# Tuning a minibinder against a class IV adenylate cyclase

The target was a class IV adenylate cyclase from Flavobacteriaceae.

Target sequence: MYEVELTAIVKNKAEVLKKLAEYAKKPAHKVIYDDLYFDKNNELDERDCELRLRKKTFPASGKMTHWLTLKEAPFDQKTRSKPEFETEITDFESTQAIFKGLGYTLDIRYNKNCQFFYVTYREIQIEISLVELPELTETFIEIETQTEQLNQTDALFKILYTFLEEIGISPNDLTTIQYQDAVRESRKENN

Starting binder: MTEERLRELADRDPIGFNYVNEAVLEGEEGLVDEVLAIFPDLSKEEAEEVIAEFAKHPPPFIRRR

The two are predicted to dock like this:
């Protein structure tokens, strides 16, 4: 499964939300992420890998789920797409203790407030996430679809670019920002 | 509903499958109609089984956010 994803900065949140509501026939899902990133002597960072424990909270119901994710080095230089291996976990504290026992330590922890939209556009299914980090001032939009066929990814990127323009996102607002790096930079400015 | 059947739905539309899971976790109303809008070949009974499985816990092959 190949993920085709674009990220952009949202300059006019109200306009984008209004246009998204015209495409998304279903309510947005609000989710809060509490993300903990682990490393061992910078070994993962040096390989461009990430090890994450995530607490995922659904504010409307109060339900929580917990997730373990490994992101490996990018396989595609153009998009910086990374393979992800992810599973739900039942015991967050035991998983942290296992990492500590293996010599991993907490590297960075931060929250994300997300709104998820589901859209069918030009016969493809698109997941949209409006992402806001309490520590950052910018609003981000992530838009993705998936394919089993690598040779379809270029066509899907063109569809995603077109959709972003239709909801008021300029190509100039596209970004390859890493949220970790942005959070670290924000913390330096506040110190 | 069997794990194999749930996997077939997830493979057919991973994004829609995850959206339904999140709708169940959020406590959204009208879930049967929503499942049938995304997977129109399911019977009403099959849609109810999907919702019940998600209400217990996510299937092991869910991999979204």
């Amino acid at each position: 499964m190949y993920e085709v994803e674009l990220t952009a900065i949202v300059k006019n949140k109200a306009e984008v939300l209004k246009k998204l509501a015209e495409y998304a026939k279903k309510p947005a899902h609000k989710v809060i992420y509490d993300d903990l990133y682990f490393d061992k002597n910078n070994e993962l960072d040096e390989r461009d890998c990430e090890l994450r424990l995530r607490k995922k909270t659904f504010p409307a119901s109060g339900k929580m789920t917990h997730w373990l994710t490994l992101k490996e080095a990018p396989f595609d230089q153009k998009t910086r797409s990374k393979p992800e291996f992810e599973t739900e976990i039942t015991d967050f504290e035991s998983t942290q203790a296992i990492f500590k026992g293996l010599g991993y330590t907490l590297d960075i922890r931060y929250n994300k407030n997300c709104q998820f939209f589901y859209v069918t556009y030009r016969e493809i299914q698109i997941e949209i996430s409006l992402v806001e980090l309490p520590e950052l001032t910018e609003t981000f939009i992530e838009i993705e679809t998936q394919t089993e066929q690598l040779n379809q990814t270029d066509a899907l990127f063109k569809i995603l670019y077109t959709f972003l323009e239709e909801i008021g996102i300029s190509p100039n607002d596209l970004t390859t920002i890493q949220y970790q790096d942005a959070v670290r930079e924000s913390r330096k400015e506040n110190n | 509903m069997t794990e194999e059947r749930l996997r077939e739905l997830a493979d057919r539309d991973p994004i829609g499958f995850n959206y339904v899971n999140e709708a169940v976790l959020e406590g959204e109303e009208g879930l049967v109609d929503e499942v049938l809008a995304i997977f129109p070949d399911l019977s009403k009974e099959e849609a109810e089984e999907v919702i019940a499985e998600f209400a217990k816990h996510p299937p092991p092959f869910i991999r979204r956010r």

Every structure and effect described here was computed, and none comes from a binding measurement.

## Helix 2 and its neighbors

The first trial, Asp13→Phe/Glu22→Lys, was predicted to be harmful. Binder Asp13 had hydrogen-bonded to target Tyr118, and Glu22 had formed a salt bridge with target Lys56. Phenylalanine cannot make that hydrogen bond, and lysine might repel Lys56, but the variant could not be placed reliably enough to tell.

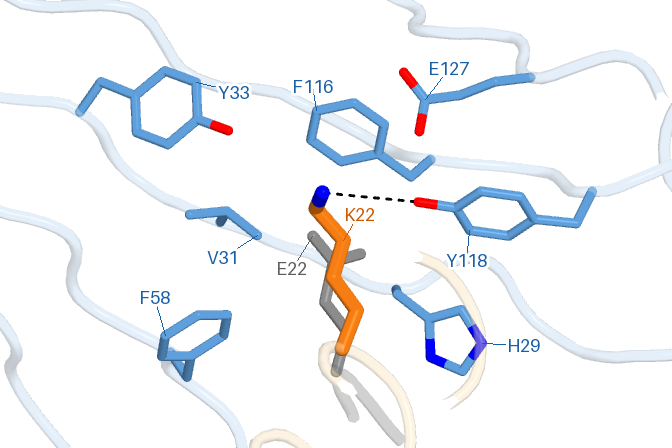
Glu22→Lys near target His29 and Phe58, with the old side chain gray, the new one orange and target residues blue. Dashes in these pictures mark polar contacts in a single prediction; the discussion ignores those that don't recur across predictions.

Predicted affinity fell with Ile15→His/Glu34→Tyr. Binder Ile15 had nestled against target Tyr118, Gln125, Ile126 and Glu127, while Glu34 lay against target Lys26. Polar histidine may suit that patch less well, though the binding mode was uncertain.

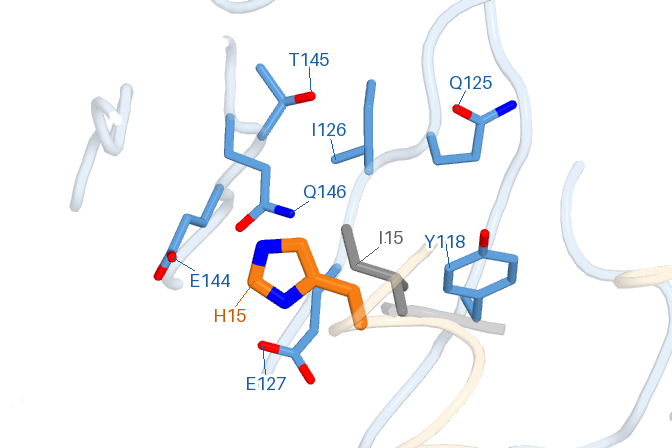
Ile15→His beside target Tyr118, Gln125, Ile126 and Glu127.

Asp13→Phe/Tyr19→Met/Glu22→Ser brought a large predicted loss. Binder Tyr19 had hydrogen-bonded to target His29 and the Pro27 backbone, which methionine lacks the hydroxyl to do. Stripping polar groups from positions 13 and 22 as well may explain why no dependable model emerged.

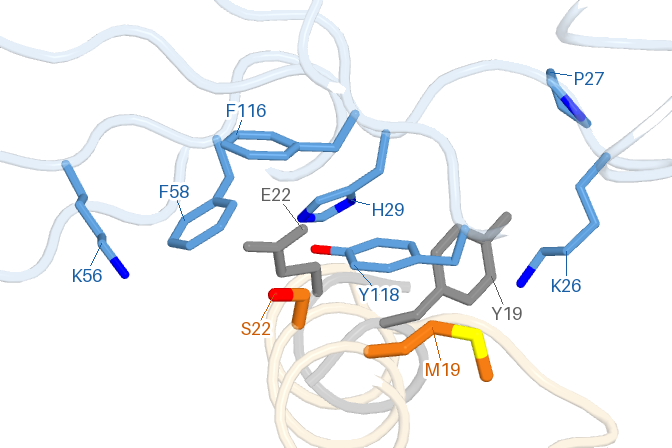
Tyr19→Met and Glu22→Ser near target Pro27, His29, Lys56 and Tyr118.

Predicted affinity rose with Glu26→Asp/Glu34→Leu. The shorter acid at binder position 26 stayed against target His29 and traded Ala60 for Phe58. Leu34 kept the contact with target Lys26, whose hydrocarbon stem plausibly suits leucine. Binder Arg63 also gained a salt bridge to target Glu86. Neither mutation could be credited alone, and both entered the working design.

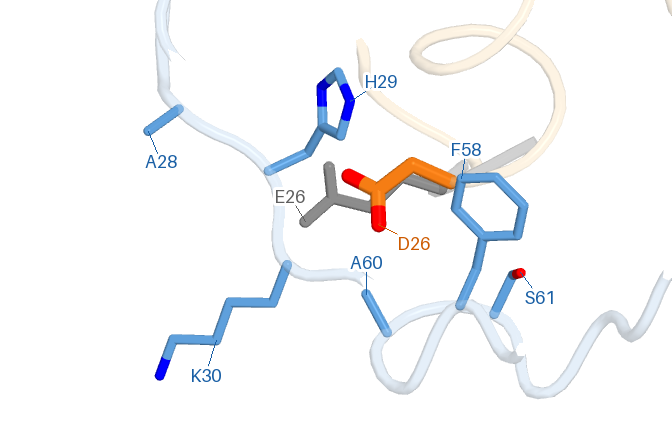
Glu26→Asp beside target His29, Phe58 and Ala60.

Tyr19→Arg/Glu22→Arg was predicted to diminish binding sharply. The binder gave up an aromatic ring resting on target His29, Phe116, Phe117 and Tyr118, along with the acid paired with target Lys56. Added positive charge near that lysine was a likely problem, although the complex could not be modelled with confidence.

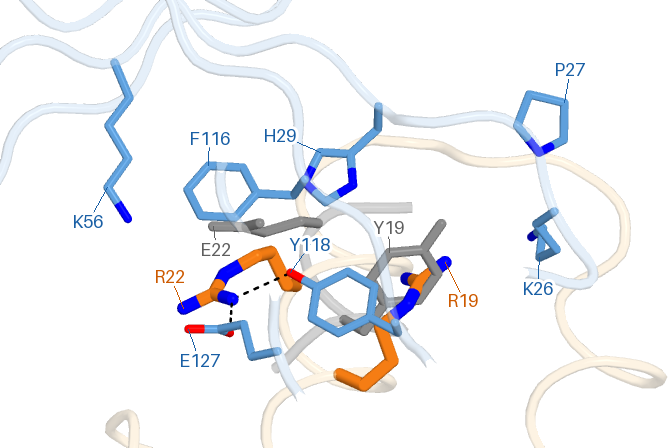
Tyr19→Arg and Glu22→Arg near target His29, Lys56, Phe116 and Tyr118.

## Around target Pro27 and His29

Glu28→Thr/Ile62→Ala produced a large predicted gain. Binder position 28 exchanged a hydrogen bond to target His29 for packing against Pro27, and Tyr19 gained a hydrogen bond to the target's Phe116 backbone. Position 62 had no stable contact before or after. Compact threonine may fit well beside the proline ring, but the contacts hardly explained so large an effect. The pair was carried forward.

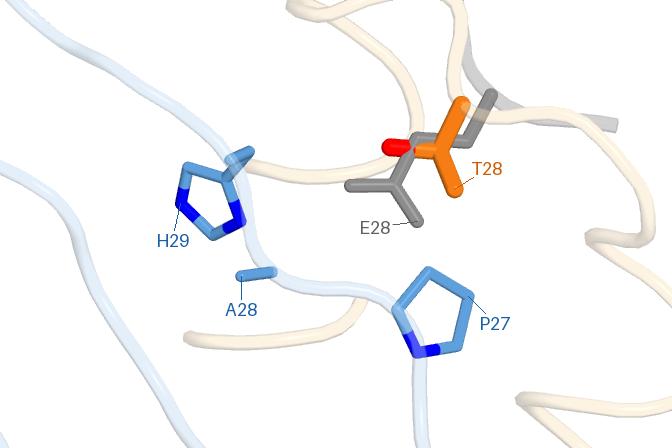
Glu28→Thr next to target Pro27, Ala28 and His29.

With Glu22→Pro/Asp26→Leu, predicted affinity decreased steeply. Both binder acids had touched target His29, and Glu22 also paired with target Lys56. Proline removes that charge and tends to disrupt helices, either of which could account for the lack of a trustworthy model.

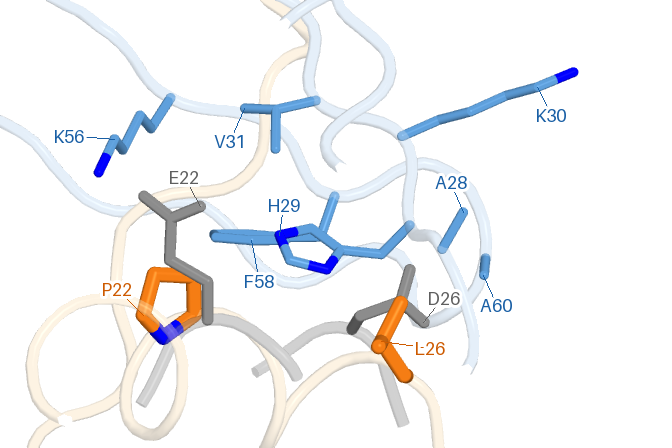
Glu22→Pro/Asp26→Leu, laid onto the earlier design's pose, near target His29, Lys56 and Phe58.

Asp13→Asn/Tyr19→Val was predicted to be harmful. Binder Asn13 still touched target Gln125 but lost the hydrogen bond to Tyr118. Val19 reached target Lys26 and Tyr118, yet gave up tyrosine's backbone hydrogen bonds and its contact with target His29. Valine was probably too short to span this surface.

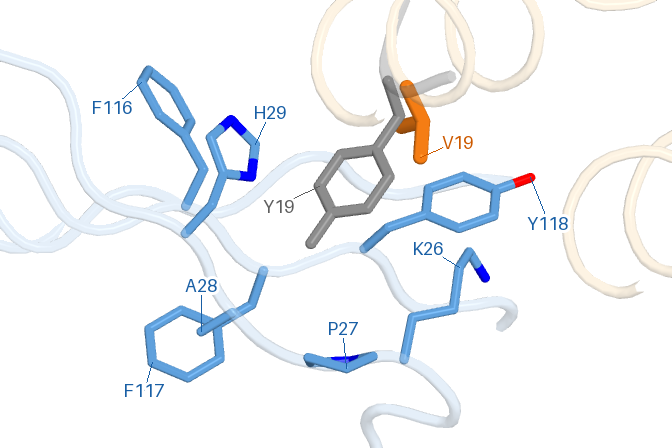
Tyr19→Val among target Lys26, Pro27, His29, Phe116 and Tyr118.

## The supporting helices

Predicted affinity increased with Ala10→Ser/Lys44→Arg/Val50→Ala. None of these binder positions, in helices 1 and 4, held a lasting contact with the target. Binder Ile15 regained target Ile126, while Tyr19 moved from target Phe116 and Phe117 toward Lys26. The mutations may have adjusted how helix 2 sat, but the cause was unclear. All three joined the working design.

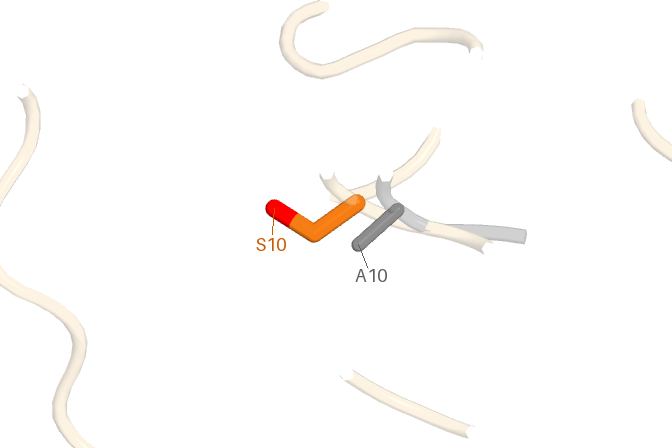
Ala10→Ser, with no target residue close enough to be drawn.

## The target's strands and the binder's tail

Ile15→Arg/Ala62→Arg gave a large predicted loss. Binder Arg15 formed salt bridges with target Glu3, Glu127 and Glu144, while Arg62 paired with target Glu88 and lay against Trp67. However, isoleucine's contacts with target Gln125, Ile126 and Thr145 disappeared. The new ion pairs may not have repaid the lost packing and the cost of pulling charges out of water.

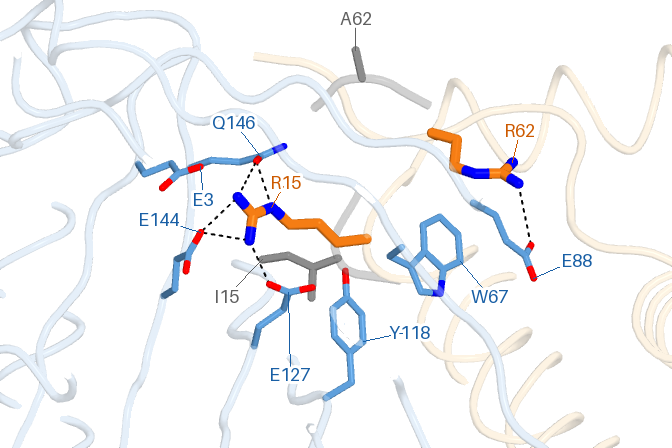
Ile15→Arg and Ala62→Arg with target Glu3, Trp67, Glu88, Glu127 and Glu144.

Predicted affinity fell with Thr28→Ile/Arg64→Asn. Binder Ile28 added a contact with target His29. Arg64 had only grazed the target, whereas Asn64 hydrogen-bonded to target Lys56 and Glu86. The binder also shifted, and Glu22 lost its hydrogen bond to target His29, so the tail's new contacts may have come at helix 2's expense.

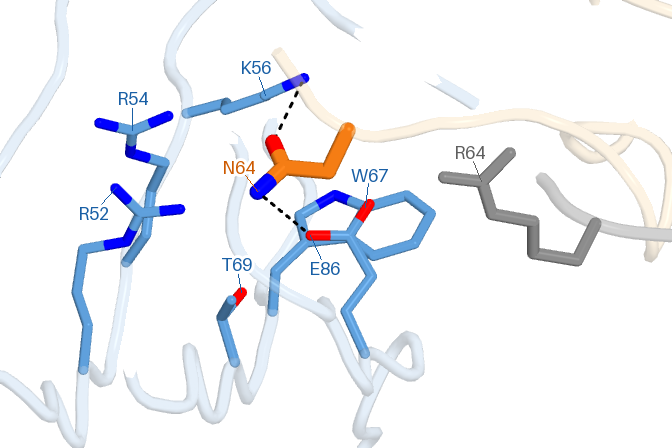
Arg64→Asn near target Lys56, Trp67 and Glu86, with the old binder laid onto the new pose.

Ala37→Asp/Arg64→Ala was predicted to be harmless, with no clear gain. Binder Asp37 turned a glancing contact with target Lys26 into a salt bridge. Ala64 touched target Trp67, and its backbone hydrogen-bonded to target Arg54 and Glu86. These peripheral additions apparently counted for little on balance, and the working design stayed unchanged.

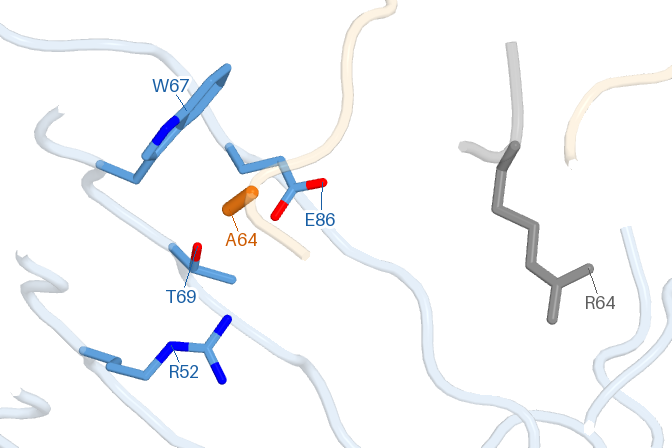
Arg64→Ala near target Trp67 and Glu86, with the old binder laid onto the new pose.

## Around target Tyr118

Asp13→Thr/Ala62→Thr was predicted to diminish binding greatly. Binder Thr13 hydrogen-bonded to target Gln125 instead of Tyr118, and Ile15 slipped off target Gln125 and Ile126. Thr62 found no consistent partner. Aspartate's bond to Tyr118 may help seat the start of helix 2, although position 13 was never changed alone.

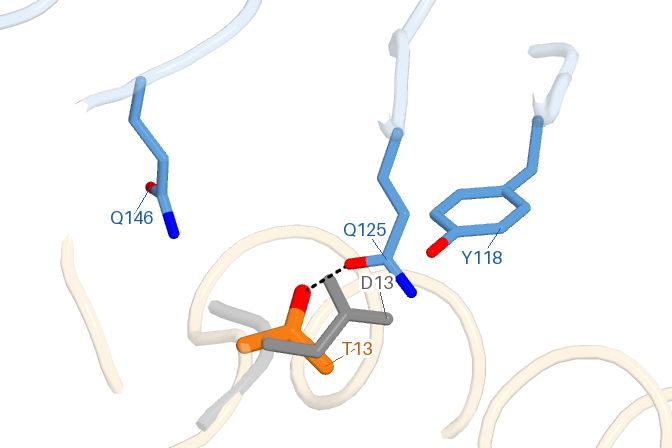
Asp13→Thr beside target Tyr118, Gln125 and Gln146.

A large predicted loss followed Pro14→Ile/Gly27→Ser. The original binder residues had only brushed the target, and their replacements added nothing. Binder Ile15 lost target Ile126, while Tyr19 and Ile38 lost target Lys26. Proline often starts a helix and glycine often permits the turn after one, so these residues may have shaped both ends of helix 2.

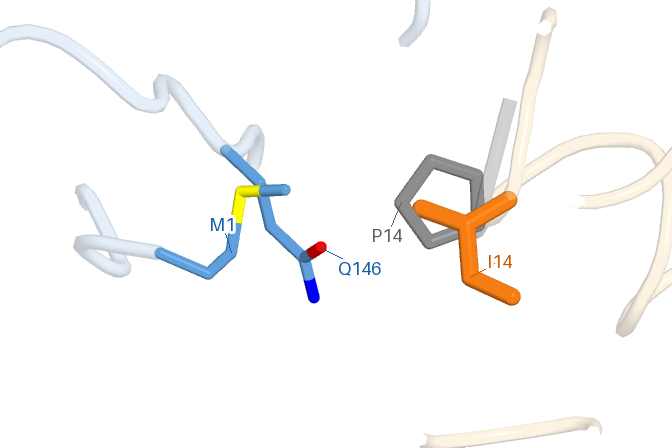
Pro14→Ile near target Met1 and Gln146.

Thr28→Met/Ile38→Val left predicted affinity about level. Binder Val38 kept isoleucine's contacts with target Lys26 and Tyr118. Met28 stayed on target Pro27 and reached His29, while Tyr19 let go of that histidine. The substitutions seemed tolerated together but were not adopted.

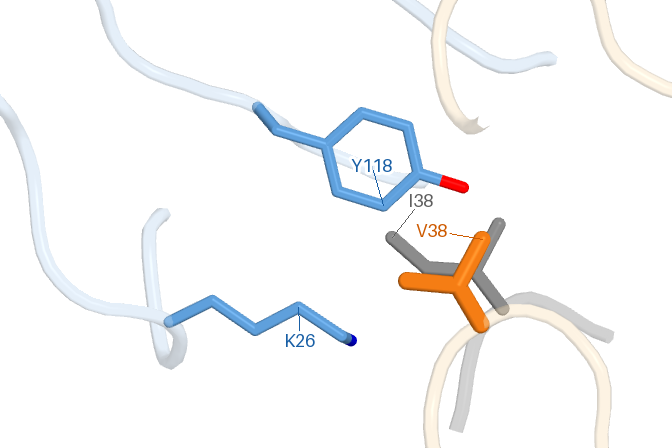
Ile38→Val against target Lys26 and Tyr118.

Predicted affinity decreased with Ile15→Met/Arg64→Met. Binder Met15 stretched to target Glu144 and Gln146 but left Ile126, and Met64 settled against target Lys56 and Glu86. Binder Asp13 lost its contact with target Gln125. Flexible methionine may fill the position 15 site less snugly than branched isoleucine, though the tail mutation could also be responsible.

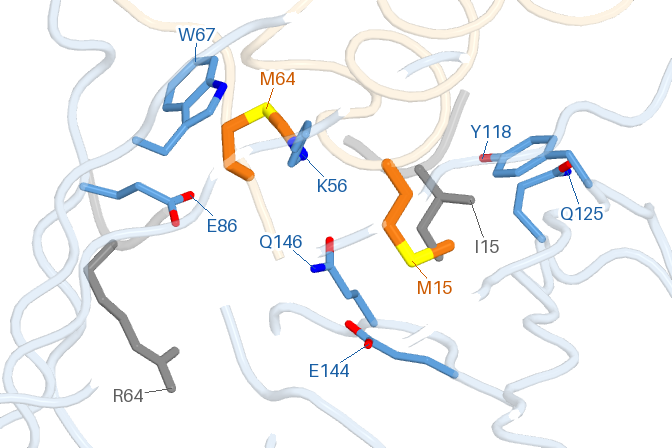
Ile15→Met and Arg64→Met with target Lys56, Glu86, Tyr118, Glu144 and Gln146.

## What the target wants

The best design combined Ala10→Ser/Glu26→Asp/Glu28→Thr/Glu34→Leu/Lys44→Arg/Val50→Ala/Ile62→Ala. It showed a large predicted gain over the start, with a confidently modelled interface.

Final binder: MTEERLRELSDRDPIGFNYVNEAVLDGTEGLVDLVLAIFPDLSREEAEEAIAEFAKHPPPFARRR

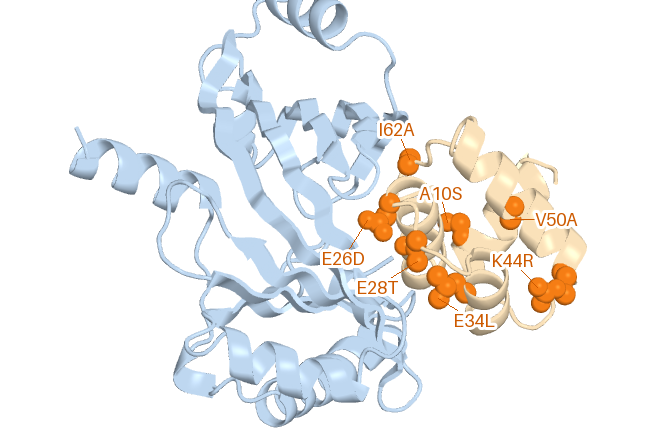
The final complex, with the target pale blue, the binder pale orange and side chains that differ from the start as orange spheres.

The predictions favor keeping the core on and just before helix 2. That means Asp13 hydrogen-bonding to target Tyr118, branched hydrophobic Ile15 on the target strand around Ile126, aromatic Tyr19 reaching the target's Pro27 backbone, and acidic Glu22 engaging target His29 and Lys56. Every trial that altered one of these brought a predicted loss, though always with several mutations at once.

Around that core, they favor binder Leu25 on target Phe58, a short acid at position 26 beside target His29, threonine at 28 against target Pro27, and aliphatic residues at 34 and 38 along target Lys26. In the tail, they favor small Ala62, with Arg63 paired to target Glu86.

The predictions argue against positive charge at binder positions 15, 19 and 22, and against replacing Pro14 and Gly27 together. They also discourage chasing extra salt bridges or tail contacts when these disturb the packing of helix 2.